Student: The target is the copper chaperone PCu(A)C from Roseivivax marinus.

Target sequence: MFRPFTVALALLATPLAAQDEHAGHVAEAHGLHLLHPWTRATSGDTALVFVEIANEGRAAVTLTGASSPAAADGMLAGFRLGEGEGSYEAVGTVPLRPGASLELAPEQLVIRLDGLTQPLQKGGHLDVVLDTSAGPVAFEASIEAATARHHSHAGHAH

Starting minibinder sequence: SEEEEDALFQIFMLMQRYINDLLREGKDEEAREALELMKEMAERASGDYKKFFESFIKMYEKELASR

Folding the sequences together gives this model.
Amino acid sequence: MFRPFTVALALLATPLAAQDEHAGHVAEAHGLHLLHPWTRATSGDTALVFVEIANEGRAAVTLTGASSPAAADGMLAGFRLGEGEGSYEAVGTVPLRPGASLELAPEQLVIRLDGLTQPLQKGGHLDVVLDTSAGPVAFEASIEAATARHHSHAGHAH
Amino acid sequence: SEEEEDALFQIFMLMQRYINDLLREGKDEEAREALELMKEMAERASGDYKKFFESFIKMYEKELASR
């Protein structure tokens, strides 16, 4: 009958998949899924925010900007080689079609925040808003070490 | 089509990582060649994808001109 096969399959697969899914998602709005948002600790005036963005909705979405209540100004910025963390310059809009994903990462494409109202300390969180054609997406970025190149392994499915 | 332009977008971002590595290693001639390929990708794009590609291309033109 159908009972024996159902029990065996359900017990082995479900718990592992559920744990992986919960660890990967941080924010979800307008069909967008934002994963692993992070930034570096800094006592300076500028923060760079990194996140993976997946468009799992049915409509194309255009990323148009970013902001934070902890900063005077924000933008989507592209990297050009320079000194220190490099030179990040404003880009216009970033298109993201249904089913596509985009990684905002160091030395590529980032959220840049200027005029920080307070230092960013490792272990804290930074409130960020991603502006899109479908509406705003609010999220929290984990503040990692000032020298970090990746998000922390602690507390993530890594 | 938008699907083709999204594929170009993904490849363009890989090229952007590559050109950064070339510049960091002082391989300016190879970086200029990579930039020409990125320009060709922008010529195949339209609308918001083209504007996005051109923003990066301008940045790299400035960098290579300073060398």
């Amino acid at each position: 009958m159908f009972r024996p096969f159902t029990v065996a399959l359900a017990l082995l697969a479900t718990p592992l998949a559920a744990q992986d899914e919960h660890a990967g998602h941080v924010a979800e709005a307008h069909g967008l899924h934002l994963l692993h948002p992070w930034t570096r600790a800094t006592s300076g005036d500028t923060a760079l925010v990194f996140v993976e963005i997946a468009n799992e909705g049915r409509a194309a979405v255009t990323l148009t900007g970013a902001s934070s209540p902890a900063a005077a100004d924000g933008m989507l910025a592209g990297f050009r080689l320079g000194e220190g963390e490099g030179s990040y310059e404003a880009v216009g809009t970033v298109p993201l079609r249904p089913g596509a994903s985009l990684e905002l990462a160091p030395e590529q494409l980032v959220i840049r925040l200027d005029g920080l109202t307070q230092p960013l300390q490792k272990g804290g969180h930074l409130d960020v808003v991603l502006d899109t054609s479908a509406g705003p997406v609010a999220f929290e970025a984990s503040i990692e070490a000032a020298t970090a190149r990746h998000h922390s392994h602690a507390g993530h499915a890594h | 089509s938008e699907e083709e332009e999204d594929a170009l977008f993904q490849i363009f971002m890989l090229m952007q990582r590559y050109i950064n590595d070339l510049l960091r290693e002082g391989k300016d001639e190879e970086a200029r060649e990579a930039l020409e390929l990125m320009k060709e990708m922008a010529e195949r794009a339209s609308g918001d994808y083209k504007k996005f590609f051109e923003s990066f291309i301008k940045m790299y033109e400035k960098e290579l001109a300073s060398r």

Tutor: Every structure and binding outcome here is predicted, and none is measured.

Student: What happens with aspartate in place of Glu3 and glutamine in place of Met59 in the binder?

Tutor: The design is predicted to bind more weakly than the starting baseline. Glu3, in helix 1, only grazes target Arg97, while Met59, in helix 3, rests against target Gly78, Arg80 and Glu89. No reliable binding arrangement emerges, and neither mutation can be blamed alone.

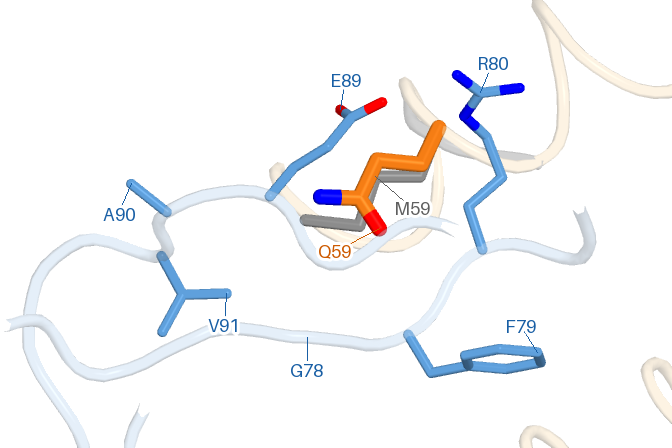
Glutamine (orange) in place of Met59 (gray), overlaid on the baseline pose near target Gly78, Arg80 and Glu89 (blue). Each close-up shows one of several predicted models, with close polar atoms joined by dashes; only those that persist from model to model count as bonds in the text.

Student: And methionine in place of Gln16?

Tutor: It underperforms in silico. Gln16, in helix 1, hydrogen-bonds to the backbone of target Glu107. Methionine's side chain cannot donate that bond, which may be why the binder's placement becomes uncertain.

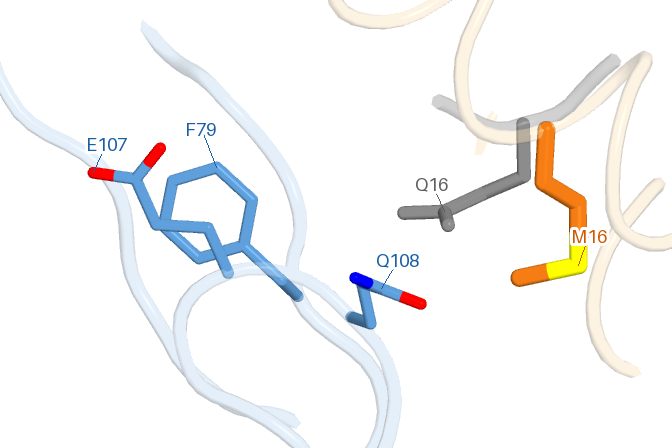
Methionine in place of Gln16, near target Phe79, Glu107 and Gln108.

Student: What about glutamate in place of Met59?

Tutor: Predicted binding is far weaker, with no dependable pose. Target Arg80 might seem to invite an acid, but glutamate probably sacrifices methionine's nonpolar packing and brings negative charge toward target Glu89.

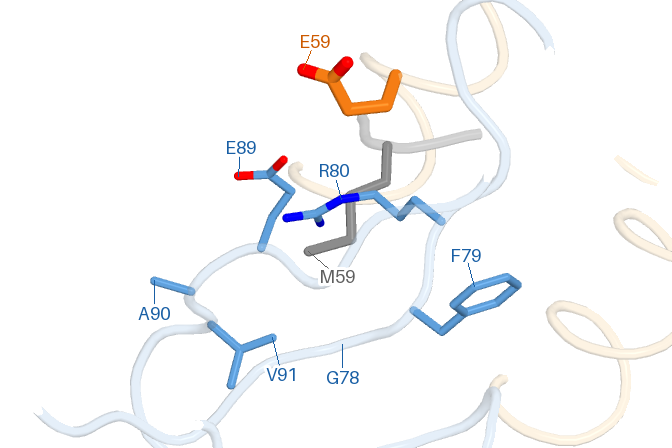
Glutamate in place of Met59, near target Gly78, Arg80 and Glu89.

Student: Glutamine in place of Phe56?

Tutor: That is expected to reduce affinity sharply. The helix 3 ring lies against target Gly78 and Val91. The mutant has no trustworthy pose, but a polar amide plausibly covers this nonpolar patch poorly.

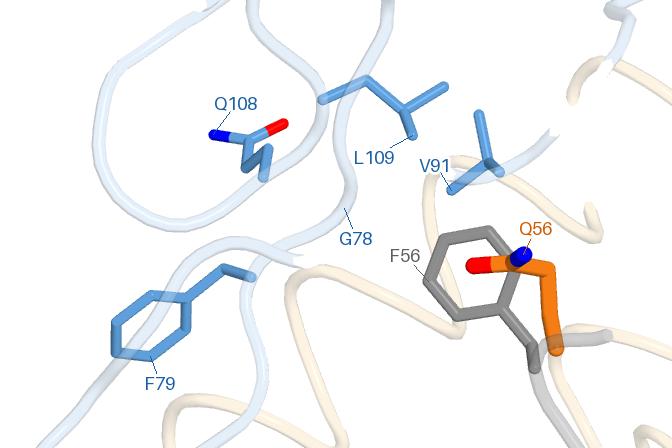
Glutamine in place of Phe56, near target Gly78, Val91 and Leu109.

Student: How about tyrosine in place of Asp6 with methionine in place of Tyr49?

Tutor: The pair underperforms in silico. In the baseline, Asp6 forms a salt bridge with target Arg97, and Tyr49 leans on target Pro95. Both the charge and that ring are removed, and the uncertain model cannot say which matters.

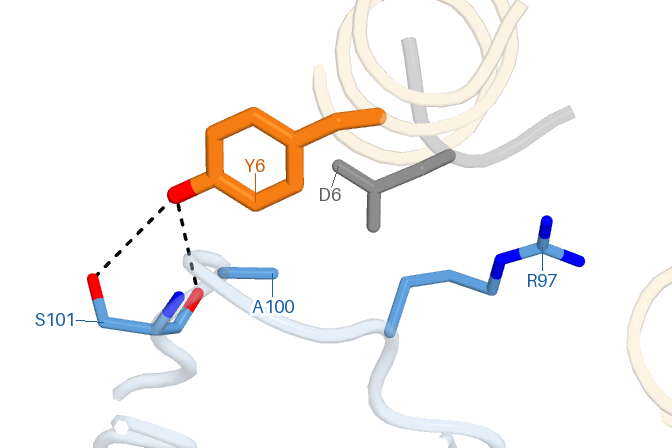
Tyrosine in place of Asp6, near target Arg97, Ala100 and Ser101.

Student: Glutamate in place of Asp48?

Tutor: Predicted binding is about the same, so the baseline stays. The longer helix 3 acid keeps its contact with target Pro95 and adds a hydrogen bond to target Thr93, while binder Tyr60 meets target Arg80. Extra contacts need not bring a benefit.

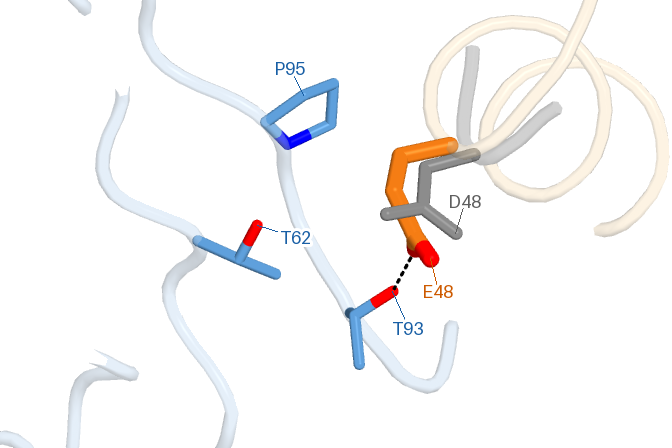
Glutamate in place of Asp48, near target Thr62, Thr93 and Pro95.

Student: What does threonine in place of Phe56 do?

Tutor: It underperforms badly in silico and cannot be placed reliably. As with glutamine, losing the large hydrophobic ring over target Gly78 and Val91 is the likely cost.

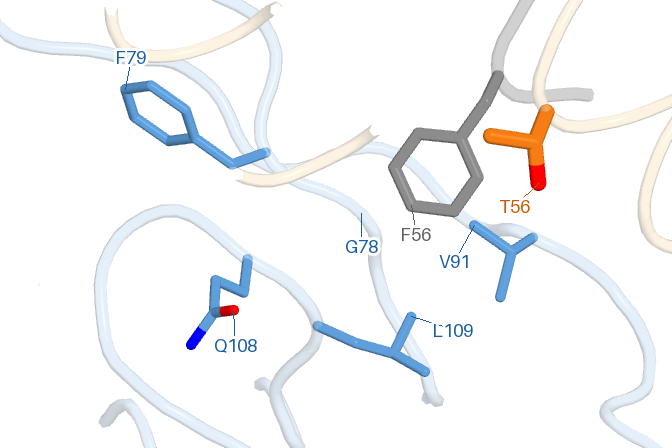
Threonine in place of Phe56, near target Gly78, Val91 and Leu109.

Student: Glutamate in place of Gln16, plus leucine in place of Glu63?

Tutor: This design is predicted to bind much more weakly, and its pose is unresolved. Glu63, in helix 3, touches target Leu81 and forms a salt bridge with target Arg80, which leucine cannot make. Binder position 16 also loses its hydrogen-bond donor, so either mutation could contribute.

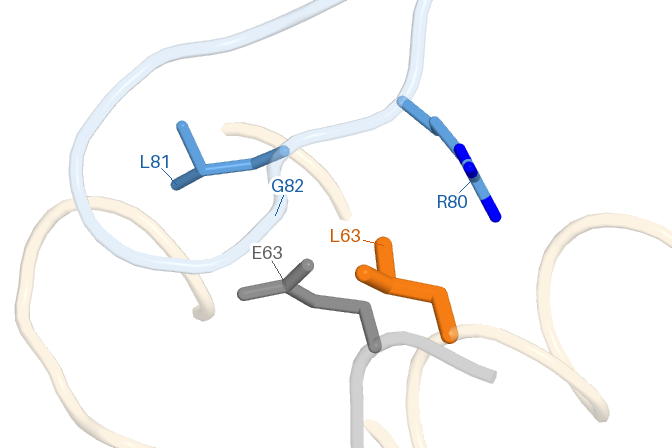
Leucine in place of Glu63, near target Arg80, Leu81 and Gly82.

Student: Arginine in place of Tyr49 and tryptophan in place of Tyr60?

Tutor: Together they are expected to reduce affinity. Tyr49 sits against target Pro95, and Tyr60 hydrogen-bonds to the backbone of target Phe79. Repulsion from target Arg97 or tryptophan's bulk might hurt, but there is no credible pose to check.

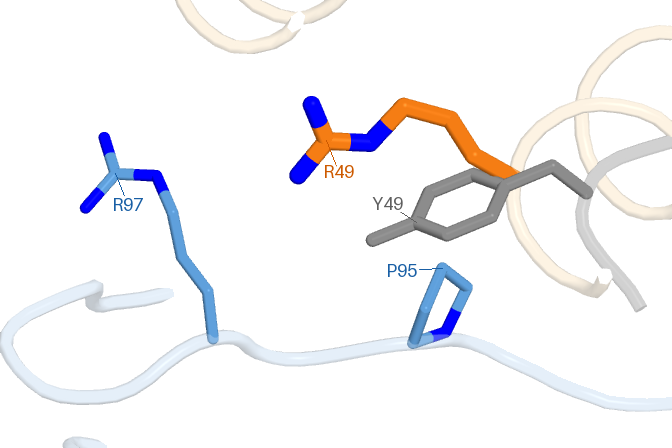
Arginine in place of Tyr49, near target Pro95 and Arg97.

Student: What about isoleucine in place of Leu23 with histidine in place of Ser55?

Tutor: Modelled binding weakens. Leu23, in helix 1, only brushes target Leu81, while Ser55, in helix 3, contacts target Val91. Histidine may fit poorly there, though the pose is uncertain and neither mutation is isolated.

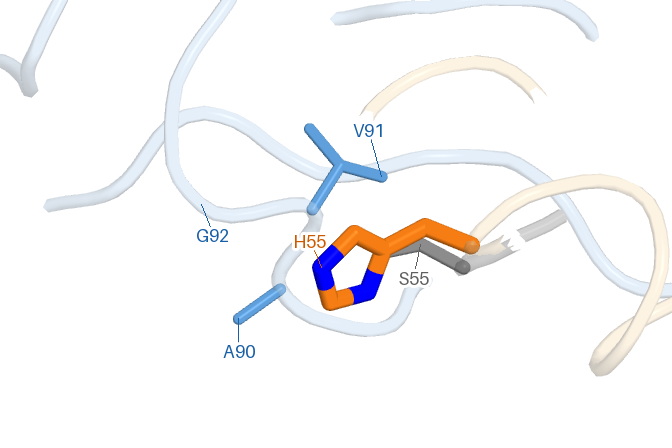
Histidine in place of Ser55, near target Ala90, Val91 and Gly92.

Student: And asparagine in place of Asp6?

Tutor: It is predicted to bind more tightly and becomes the baseline. This helix 1 position trades its salt bridge with target Arg97 for a hydrogen bond to target Pro98's backbone and packing against target Ala100. Unlike aspartate, the amide can donate a hydrogen bond, which may suit this loop.

Binder Glu5 takes over the salt bridge, binder Phe9 shifts from target Val94 to Leu96, and binder Met13 reaches target Leu102. Meanwhile, binder Gln16 loses its bond to target Glu107, and binder Phe52 leaves target Leu109.

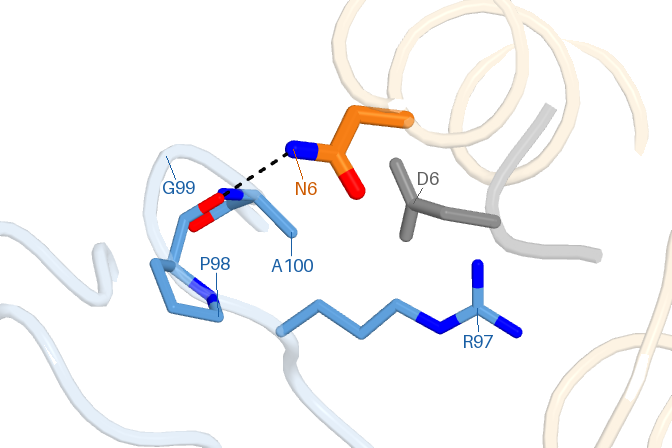
Asparagine in place of Asp6, near target Arg97, Pro98 and Ala100.

Student: Valine in place of Ser55?

Tutor: This outperforms the baseline in silico and is carried forward. Serine by now has no consistent target contact, whereas valine nestles against target Val91, probably a better hydrophobic match. Binder Glu63 also gains a hydrogen bond to target Gly82's backbone, although binder Lys62 approaches the like-charged target Arg80.

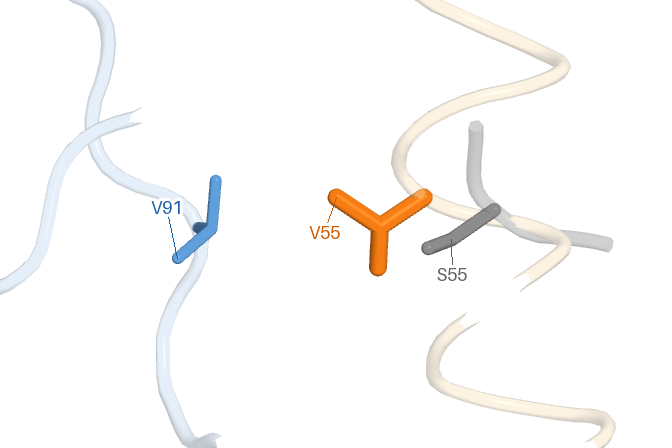
Valine in place of Ser55, near target Val91.

Student: How does methionine in place of Gln16 fare on this baseline?

Tutor: Expected affinity is essentially unchanged, and the mutation is not kept. Glutamine lies against target Gln108, while methionine finds no lasting partner. The bond to target Glu107 is already gone, which may explain why the same mutation is now tolerated.

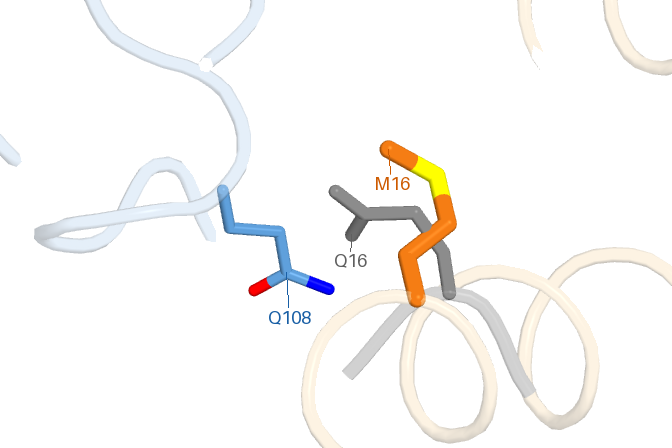
Methionine in place of Gln16, near target Gln108.

Student: Methionine in place of Phe52?

Tutor: Predicted affinity falls steeply. Both side chains reach from helix 3 to target Val94 and Pro95, so those contacts do not explain it. Binder Glu63 loses its bond to target Gly82, and perhaps a rigid ring also fills the space better than a flexible chain.

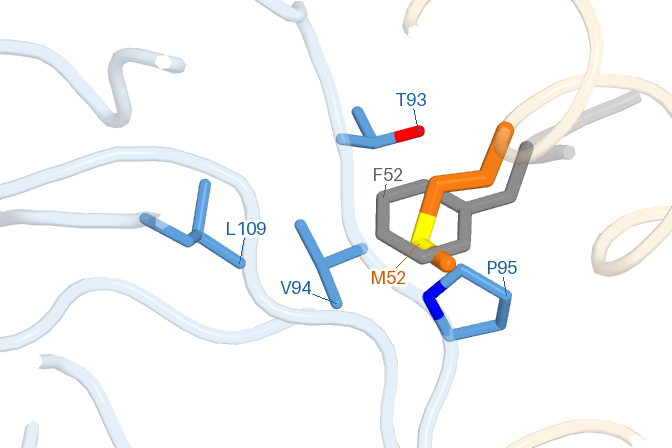
Methionine in place of Phe52, near target Val94, Pro95 and Leu109.

Student: What about tyrosine in place of Phe56?

Tutor: The design is predicted to bind more weakly. Phenylalanine here lightly touches target Gly78, Val91 and Leu109, and tyrosine grazes target Gln108 instead of Val91. That small shift explains little, though the hydroxyl may be unwelcome in nonpolar surroundings.

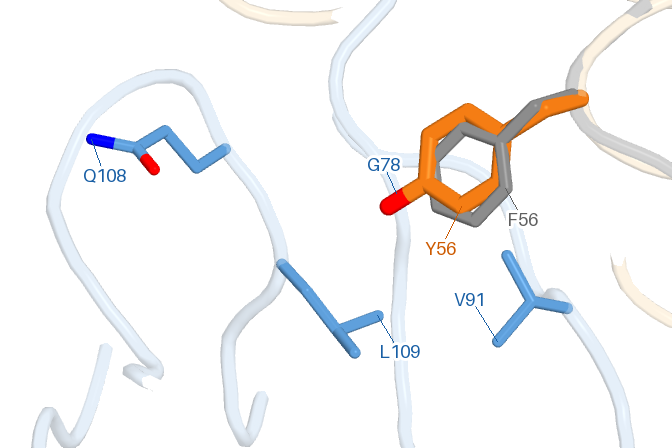
Tyrosine in place of Phe56, near target Gly78, Val91, Gln108 and Leu109.

Student: And leucine in place of Gly47 together with tyrosine in place of Phe56?

Tutor: That also underperforms in silico. Gly47, in a binder loop, skims target Arg97, while leucine makes no stable contact. Tyrosine now rests on target Gly78 and hydrogen-bonds to target Gln108's backbone, but a partner for the hydroxyl does not rescue this design.

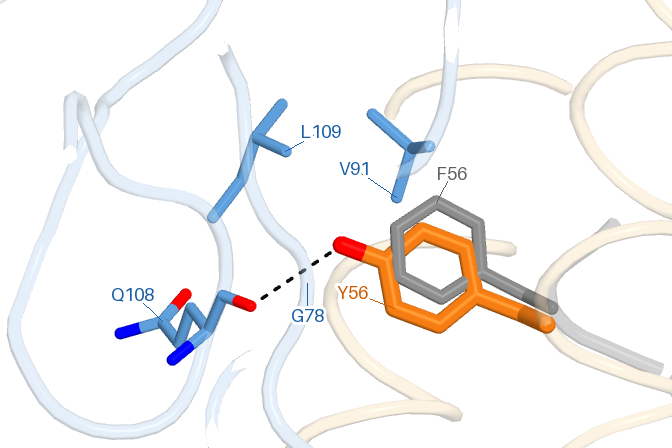
Tyrosine in place of Phe56 in the paired design, near target Gly78 and Gln108.

Student: Aspartate in place of Glu2 and phenylalanine in place of Tyr60?

Tutor: These are expected to enhance affinity, and both join the baseline. Glu2, in helix 1, touches target Pro98, whereas aspartate forms a salt bridge with target Arg97, replacing binder Glu5's. Tyr60 by now scarcely reaches target Phe79, and phenylalanine has no persistent contact. Binder Gln10 and Asn20 lose hydrogen bonds, so the picture is mixed, and neither mutation earns the credit alone.

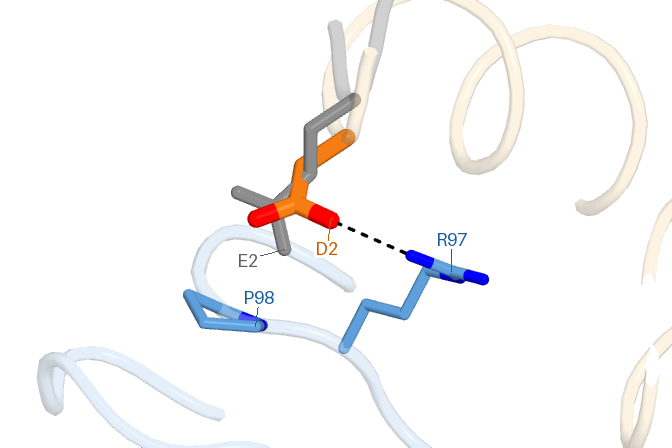
Aspartate in place of Glu2, near target Arg97 and Pro98.

Student: Lysine in place of Ser66?

Tutor: The design performs about equally in silico, so serine stays. At the end of helix 3, serine holds no regular target contact. Lysine comes near the positive target Arg80 without evident cost, perhaps because it can swing into solvent.

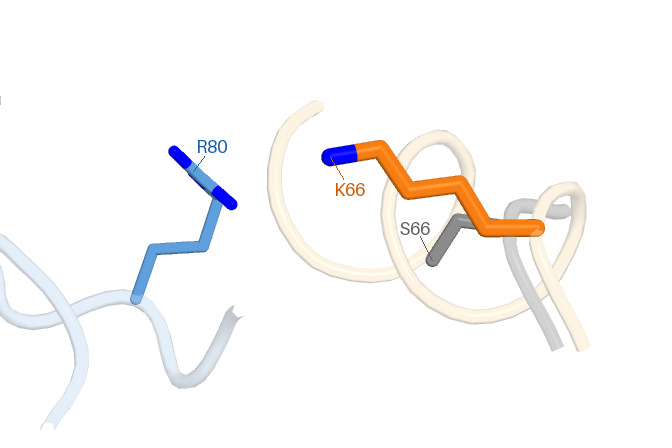
Lysine in place of Ser66, near target Arg80.

Student: What about leucine in place of Tyr49?

Tutor: Predicted binding holds level, and the baseline keeps tyrosine. Leucine retains the packing against target Pro95 but loses tyrosine's contact with target Arg97, including a backbone hydrogen bond. Covering the proline may be this position's main job.

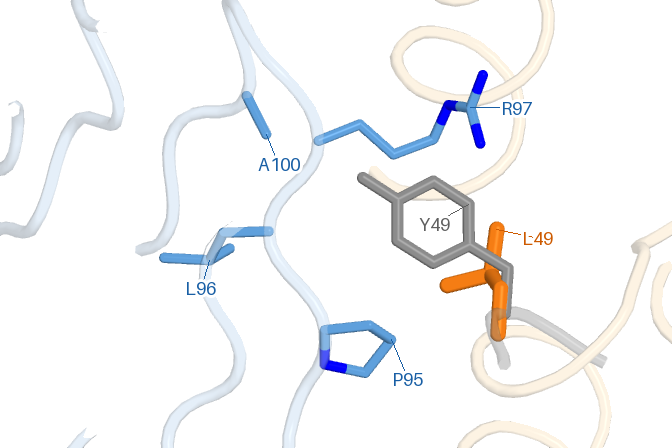
Leucine in place of Tyr49, near target Pro95 and Arg97.

Student: Which design is best overall?

Tutor: The one with aspartate in place of Glu2, asparagine in place of Asp6, valine in place of Ser55 and phenylalanine in place of Tyr60. It is predicted to bind far more tightly than the start, with a confidently modelled interface.

Final sequence: SDEEENALFQIFMLMQRYINDLLREGKDEEAREALELMKEMAERASGDYKKFFEVFIKMFEKELASR

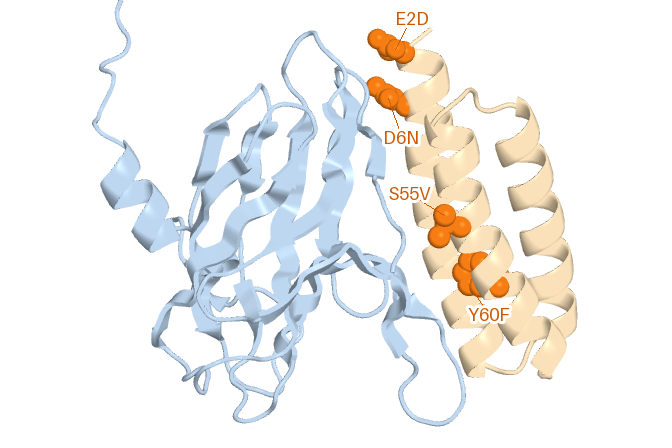
The final complex, with the target pale blue, the binder pale orange and side chains that differ from the start as orange spheres.

Student: So what does this target want from a binder?

Tutor: The predictions favor a hydrophobic face on helix 3. Binder Phe52 covers target Val94, Pro95 and Leu109, binder Val55 and Phe56 meet target Val91, and binder Met59 lies along target Gly78 to Arg80. From helix 1, Phe9 and Met13 cover target Leu102, though neither is varied here.

Around that core, they favor an amide at binder position 6 for target Pro98's backbone. The best model also pairs binder Asp2, Glu63 and Arg24 with target Arg97, Arg80 and Glu107 respectively, although no design isolates those salt bridges. Binder positions 48, 49 and 66 tolerate some change.

Above all, the predictions argue against methionine at binder position 52, a polar side chain or even tyrosine at 56, and an acid at 59.